The starting design was a nanobody modelled against the uncharacterized protein sll0720 of Synechocystis sp., with its CDR3 loop laid along a strand of the target. Every structure and outcome described here was computed rather than measured, with effects on binding inferred from assessments of the modelled interfaces.

Target sequence: MTADKYTVAINENALKILGEIVFLMGASQNFAKYPVSFIINYLLPSIYLNQYRIYRTVKDNKPIGFACWAFINDQVEKELIENDINLSVEERNSGENIYVLYFIAPFGHAKQIVHDLKNNIFPNKIVKGLRLDKDGKKVLRVATYYC

Starting nanobody, numbered sequentially along the chain: EVQLVESGGGLVQPGGSLRLSCAASGFTFNDKYMIGWVRRAPGKGEELVARIRLKDGATYYADSVKGRFTISADISKNTAYLQMNSLRVEDTAVYYCARDRLISDLVYITDIWGQGTLVTVSS

The backbones of binder Leu106 and Tyr108 formed hydrogen bonds with those of target Val58 and Arg56, respectively. Binder Ile103, Val107 and Ile109 gathered around target Tyr55, while Arg101 and Ser104 reached a target helix, making a salt bridge with Asp116 and a hydrogen bond with Gln112. Met34 of CDR1 and Arg51 of CDR2 met the target loop carrying Val58 and Asn61. In the framework, Glu46 formed a salt bridge with target Lys16, and Arg40 rested on target Asn13. This design was the initial baseline, the running best from which each mutant was made and against which it was judged.

The binder mutation Leu106Met was predicted to be tolerated, with no real gain, and was not kept. Methionine made the same backbone hydrogen bond to target Val58 as leucine. Because this CDR3 position engaged the target through its main chain, exchanging similar nonpolar side chains probably mattered little.

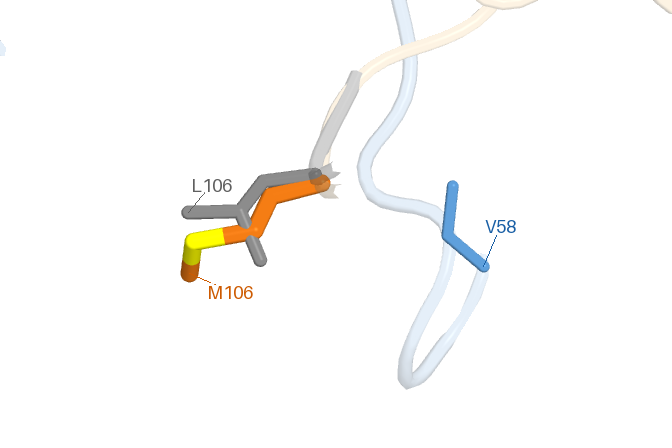
Leu106Met beside target Val58, with the old side chain in gray, the new one in orange and the target in blue. Dashes in these pictures mark polar contacts in a single prediction; only those that persist from model to model count as bonds in the text.

Leu106Ile + Val107Tyr + Ile109Val, all in CDR3, was also predicted to be tolerated, and the baseline stood. Ile106 retained the backbone bond, and Val109 still lay against target Arg53 and Tyr55. Tyr107 left target Tyr55 but kept Ile64, reached Thr57 and Gln112, and hydrogen-bonded to His109. Binder Asp111 gained contact with target Arg53, whereas Ile103 and Ser104 lost their hold on target Gln112. Gains and losses may have cancelled.

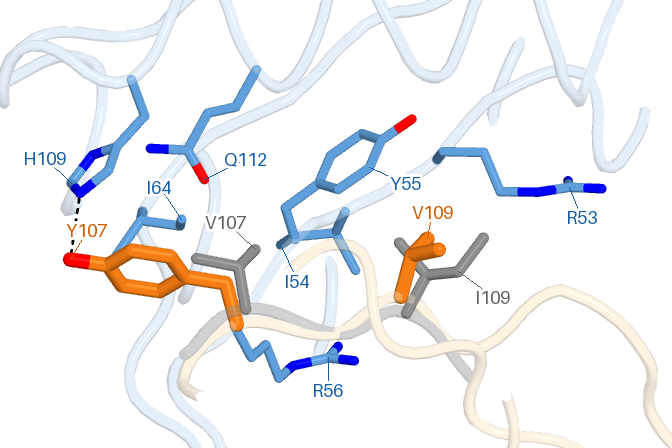
Val107Tyr and Ile109Val among target Arg53, Tyr55, Ile64, His109 and Gln112.

Val107His was predicted to be severely damaging. Like tyrosine, histidine gave up target Tyr55, touched Thr57 and Ile64, and hydrogen-bonded to His109, while the neighboring contacts with target Gln112 disappeared. The polar imidazole may have suited the nonpolar surface around Ile64 poorly. Since the tolerated tyrosine mutant had made similar contacts, albeit with two other mutations present, the contacts alone did not explain the size of the loss.

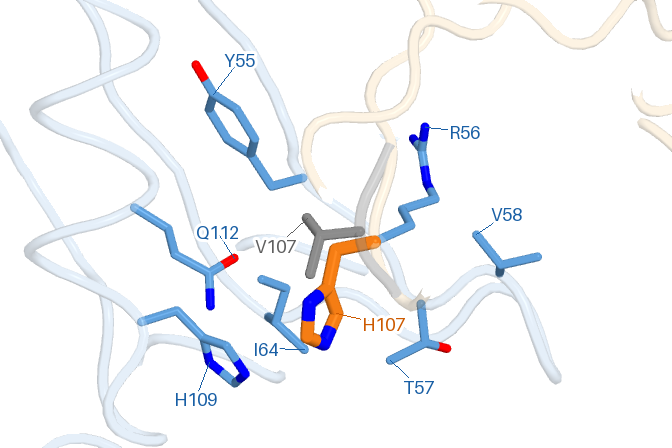
Val107His with target Tyr55, Thr57, Ile64, His109 and Gln112.

For Arg51Phe + Arg101Met + Val107Tyr, the predicted effect was highly damaging, and the nanobody could not be placed reliably on the target. Phenylalanine could not reproduce the hydrogen bonds from Arg51 to target Asn61 and the Val58 backbone, and methionine had no charge to pair with target Asp116. Losing these polar anchors was a plausible cause, although no single mutation could be blamed.

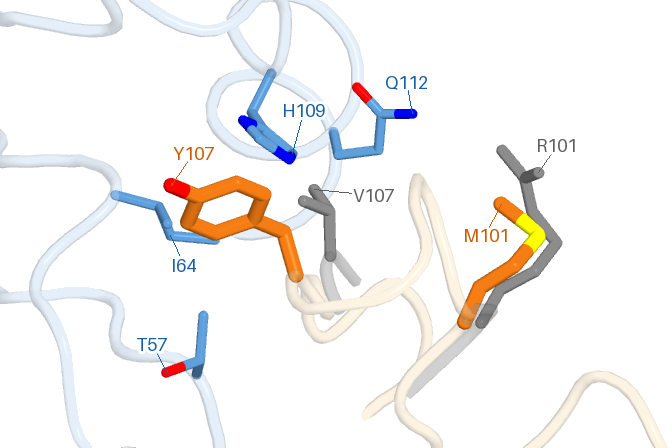
Val107Tyr and Arg101Met, with the baseline binder superposed on the mutant and target Thr57, Ile64, His109 and Gln112 drawn.

Tyr108Ile was predicted to be tolerated but did not displace the baseline. In this CDR3 position, tyrosine had covered target Arg56, Thr57 and Val58 and hydrogen-bonded to Asn61. Isoleucine kept only the packing and backbone bond with Arg56, and binder Ile109 lost target Tyr55. In possible compensation, binder Leu48 met target Asp60 and Asn61, and binder Arg51 bonded to the backbone of target Thr57. The aromatic ring thus seemed dispensable while the backbone pairing survived.

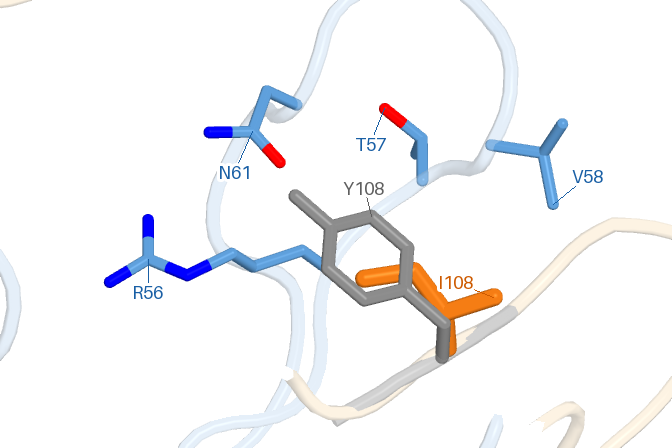
Tyr108Ile alongside target Arg56, Thr57, Val58 and Asn61.

The CDR3 mutation Ile103Trp was predicted to be strongly damaging, with no dependable model of the complex. Isoleucine had fitted between Tyr55 on the target strand and Gln112 and Asp116 on the helix. That space was probably too narrow for an indole ring, though the uncertain placement left this an inference.

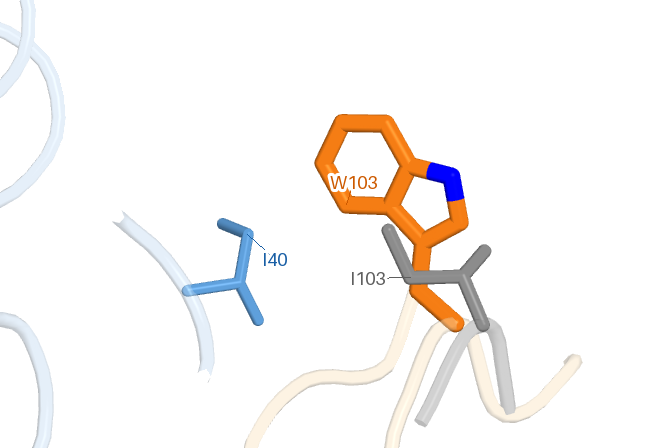
Ile103Trp, with the baseline binder superposed on the mutant and target Ile40 drawn.

Arg101Thr, also in CDR3, was predicted to be slightly damaging. The short, neutral threonine found no consistent partner, forfeiting the salt bridge to target Asp116 and the packing against Asn120. Binder Ile103 also slipped from target Gln112. The mild penalty suggested that the charge pair helped the interface without being essential to it.

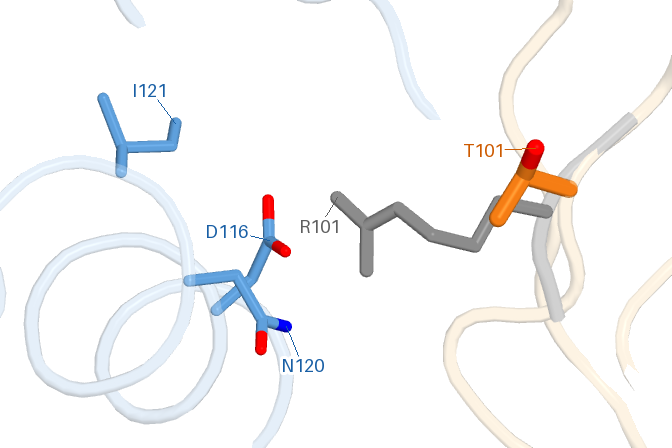
Arg101Thr near target Asp116, Asn120 and Ile121.

A damaging effect was predicted for Ser104Leu. This CDR3 residue traded its hydrogen bond with target Gln112 for packing along Lys111, Gln112 and His115 of the same helix. Some contacts formed elsewhere, but binder Met34 lost target Val58, binder Ile109 lost target Tyr55, and binder Arg101 approached the likewise positive target Arg53. Accommodating leucine may have shifted the nanobody, so that more local contact gave a poorer overall fit.

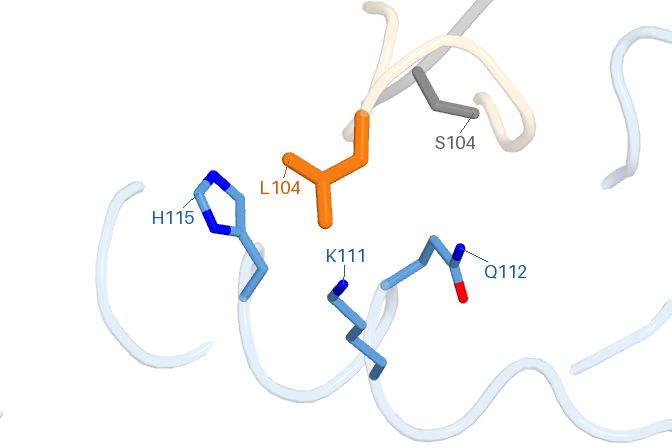
Ser104Leu beside target Lys111, Gln112 and His115.

Ser104Gly was predicted to be tolerated, leaving the baseline unchanged. Glycine only grazed target Gln112, but that residue now hydrogen-bonded to the backbone of binder Ile103 and touched binder Val107. The serine hydroxyl was apparently replaceable, and small size seemed the more important property here.

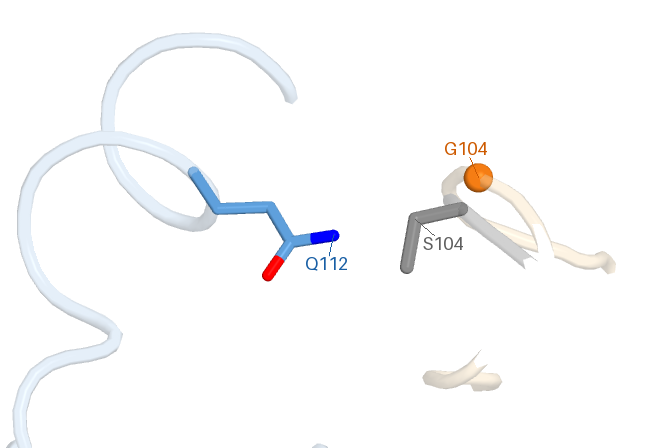
Ser104Gly next to target Gln112.

Val107Trp was predicted to be very damaging, and its binding orientation remained uncertain. Valine had sat against target Tyr55 and Ile64, between the two binder residues that paired with the target backbone. A bulky, rigid indole may have been hard to accommodate without disturbing that pairing.

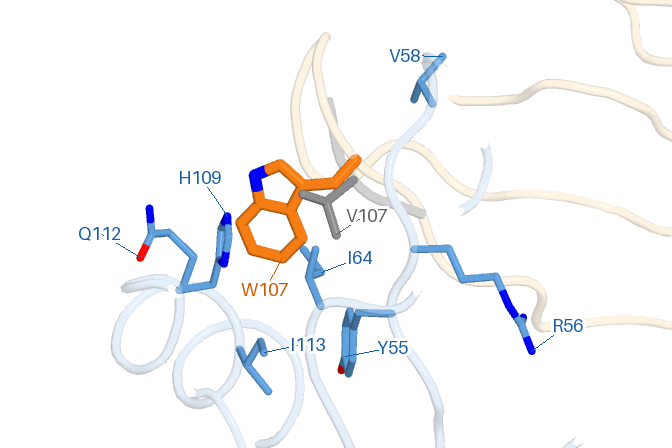
Val107Trp with target Tyr55, Ile64, His109, Gln112 and Ile113.

The combination Met34Leu + Arg101Tyr + Ile103Trp was predicted to be severely damaging and gave no trustworthy arrangement of the two proteins. It altered the CDR1 residue on target Val58, removed the charge facing target Asp116, and enlarged the residue between strand and helix. Ile103Trp had been highly damaging alone and could have sufficed, so the result said little about its companions.

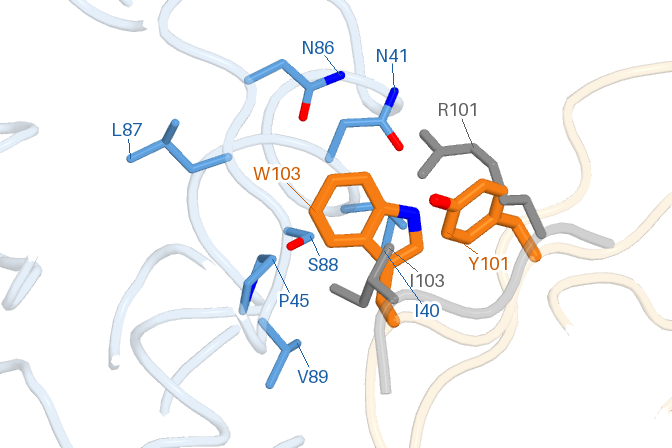
Ile103Trp and Arg101Tyr, with the baseline binder superposed on the mutant and target residues including Ile40, Asn41, Pro45 and Leu87 drawn.

In CDR1, Met34Tyr was predicted to be strongly damaging. The flexible methionine had leaned on target Val58, but the mutant complex was too uncertain for new contacts to be assigned. There may have been too little room beside the target loop for a stiff aromatic ring.

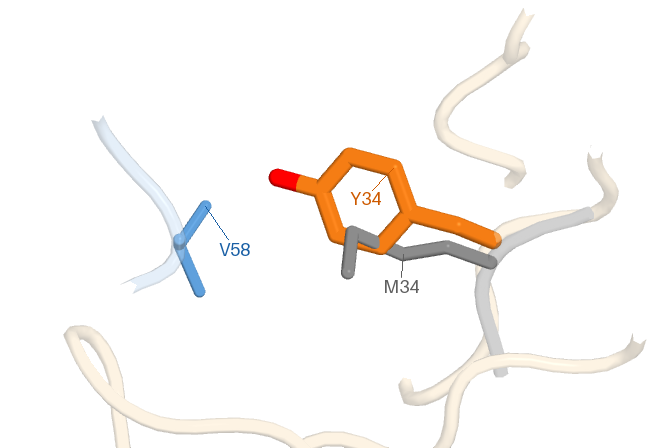
Met34Tyr with target Val58.

Val107Ile was predicted to be slightly advantageous and became the baseline. Isoleucine preserved the contacts with target Tyr55 and Ile64 and extended to His109, although binder Ser104 lost its hydrogen bond to target Gln112. Tyrosine and histidine had reached His109 at the expense of Tyr55. One extra carbon on a branched aliphatic side chain apparently allowed both to be touched.

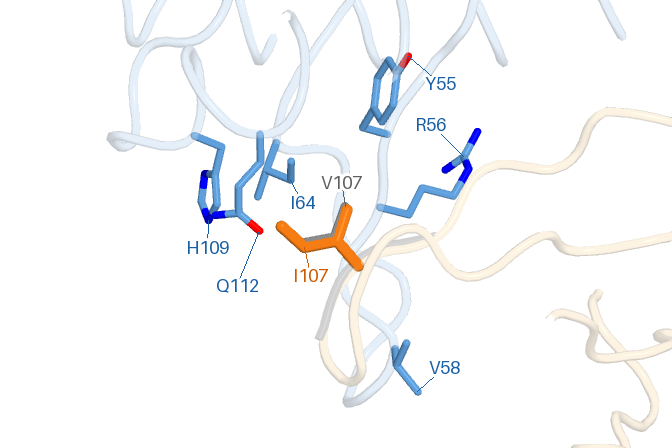
Val107Ile among target Tyr55, Ile64, His109 and Gln112.

On this baseline, Arg51Tyr in CDR2 was predicted to be highly damaging. Tyrosine still hydrogen-bonded to the backbone of target Val58 and also lay against that residue, but the bond to Asn61 was gone. Despite some new contacts elsewhere, binder Ile107 lost target Ile64. Arginine, with its long reach and several hydrogen-bond donors, could hold two points on the target loop, which a single hydroxyl on a rigid ring seemed unable to do.

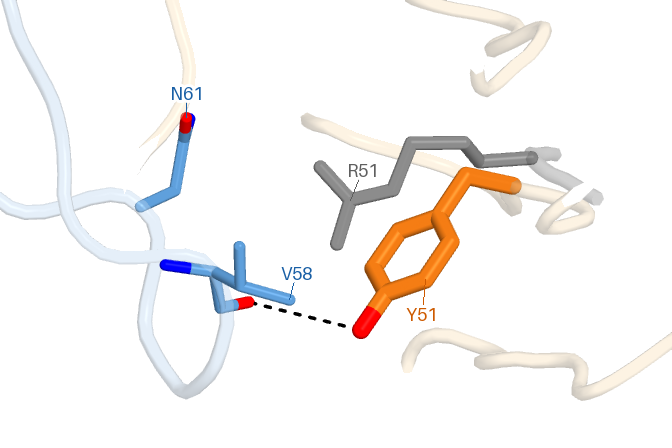
Arg51Tyr facing target Val58 and Asn61.

Leu106Asp was predicted to be advantageous and joined Val107Ile in the baseline. The backbone hydrogen bond to target Val58 remained and no new partner appeared, so the contacts did not account for the gain. If this side chain faced solvent, a carboxylate may have suited it better than a hydrocarbon, or aspartate may have favored the bound shape of CDR3.

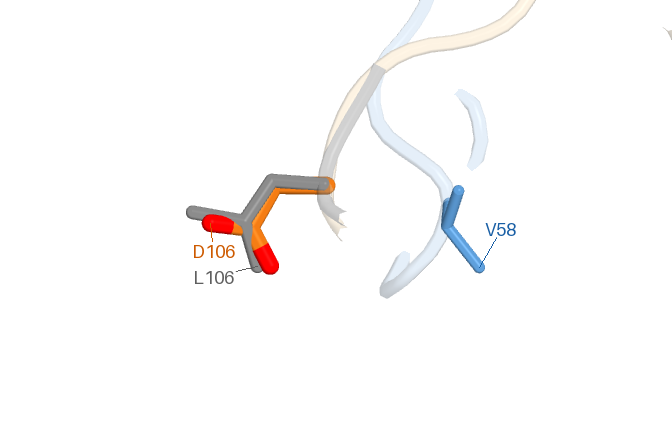
Leu106Asp beside target Val58.

The prediction for Asp106Trp was damaging, and aspartate stayed. Tryptophan made the same backbone bond with target Val58 but gained no packing for its large ring. Binder Ile103 lost target Gln112, while binder Arg40 picked up target Asn13. The side chain at this position again appeared to act indirectly, perhaps through loop conformation.

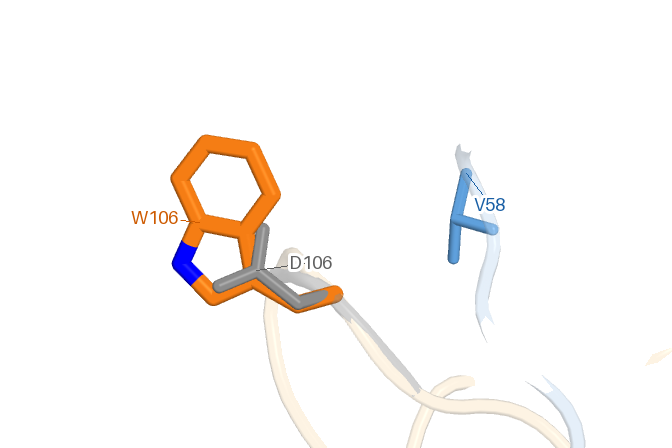
Asp106Trp beside target Val58.

Met34Leu + Ile109Thr + Thr110Arg was predicted to be advantageous, and all three mutations were kept. In CDR3, Thr109 retained the packing on target Arg53 and Tyr55 and added a hydrogen bond to the Ile54 backbone. Arg110 only brushed target Ile54 and Arg56, much as threonine had brushed Arg56, and Leu34 in CDR1 largely withdrew from target Val58. Binder Ile103 gained target Ile113 and binder Ile107 gained target Thr57, though binder Arg101 came near the positive charge of target Arg53. Threonine, branched like isoleucine but able to bond to a strand edge, offered a plausible explanation, but its contribution was not isolated.

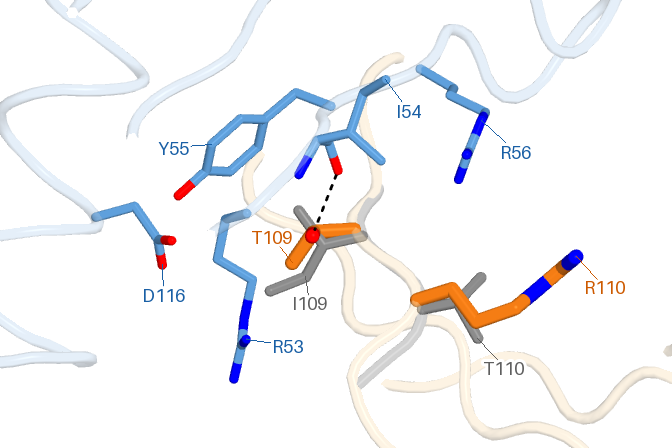
Ile109Thr and Thr110Arg with target Arg53, Ile54, Tyr55, Arg56 and Asp116.

The best design overall therefore carried Met34Leu + Leu106Asp + Val107Ile + Ile109Thr + Thr110Arg. Together these were predicted to be highly advantageous relative to the start, and the interface was modelled with confidence.

Final nanobody: EVQLVESGGGLVQPGGSLRLSCAASGFTFNDKYLIGWVRRAPGKGEELVARIRLKDGATYYADSVKGRFTISADISKNTAYLQMNSLRVEDTAVYYCARDRLISDDIYTRDIWGQGTLVTVSS

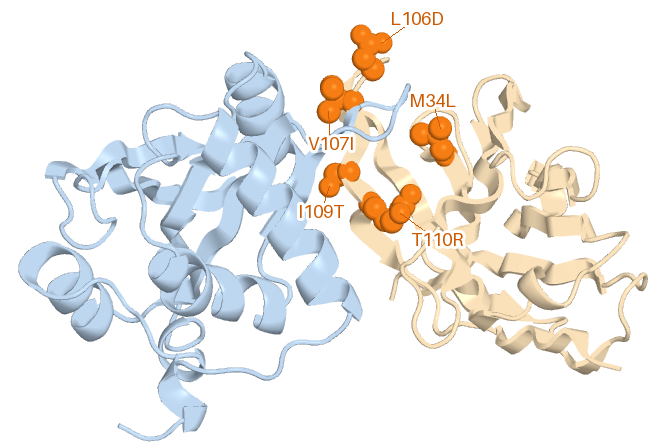
The final complex, with the target in pale blue, the binder in pale orange and the side chains that differ from the start as orange spheres.

For this target, the predictions favored a CDR3 paired with the backbone of target Arg56 and Val58 through binder positions 108 and 106, with branched aliphatic side chains filling the space between strand and helix. Isoleucine served at both 103 and 107, together covering target Tyr55, Ile64, His109 and Ile113. Arginine was preferred at binder position 51, where it bridged the target's Val58 backbone and Asn61, and more mildly at 101, opposite target Asp116. The framework salt bridge from Glu46 to target Lys16 persisted but was never tested.

Around this core, the predictions favored a small binder residue at 104, aspartate at 106 and, in company with Leu34 and Arg110, a threonine at 109 that could bond to the target backbone. Position 108 accepted either tyrosine or isoleucine. They argued against tyrosine at 34 or 51, tryptophan at 103, 106 or 107, histidine at 107 and leucine at 104. On the whole, modest changes that preserved the backbone pairing and the polar anchors were predicted to serve better than added aromatic bulk.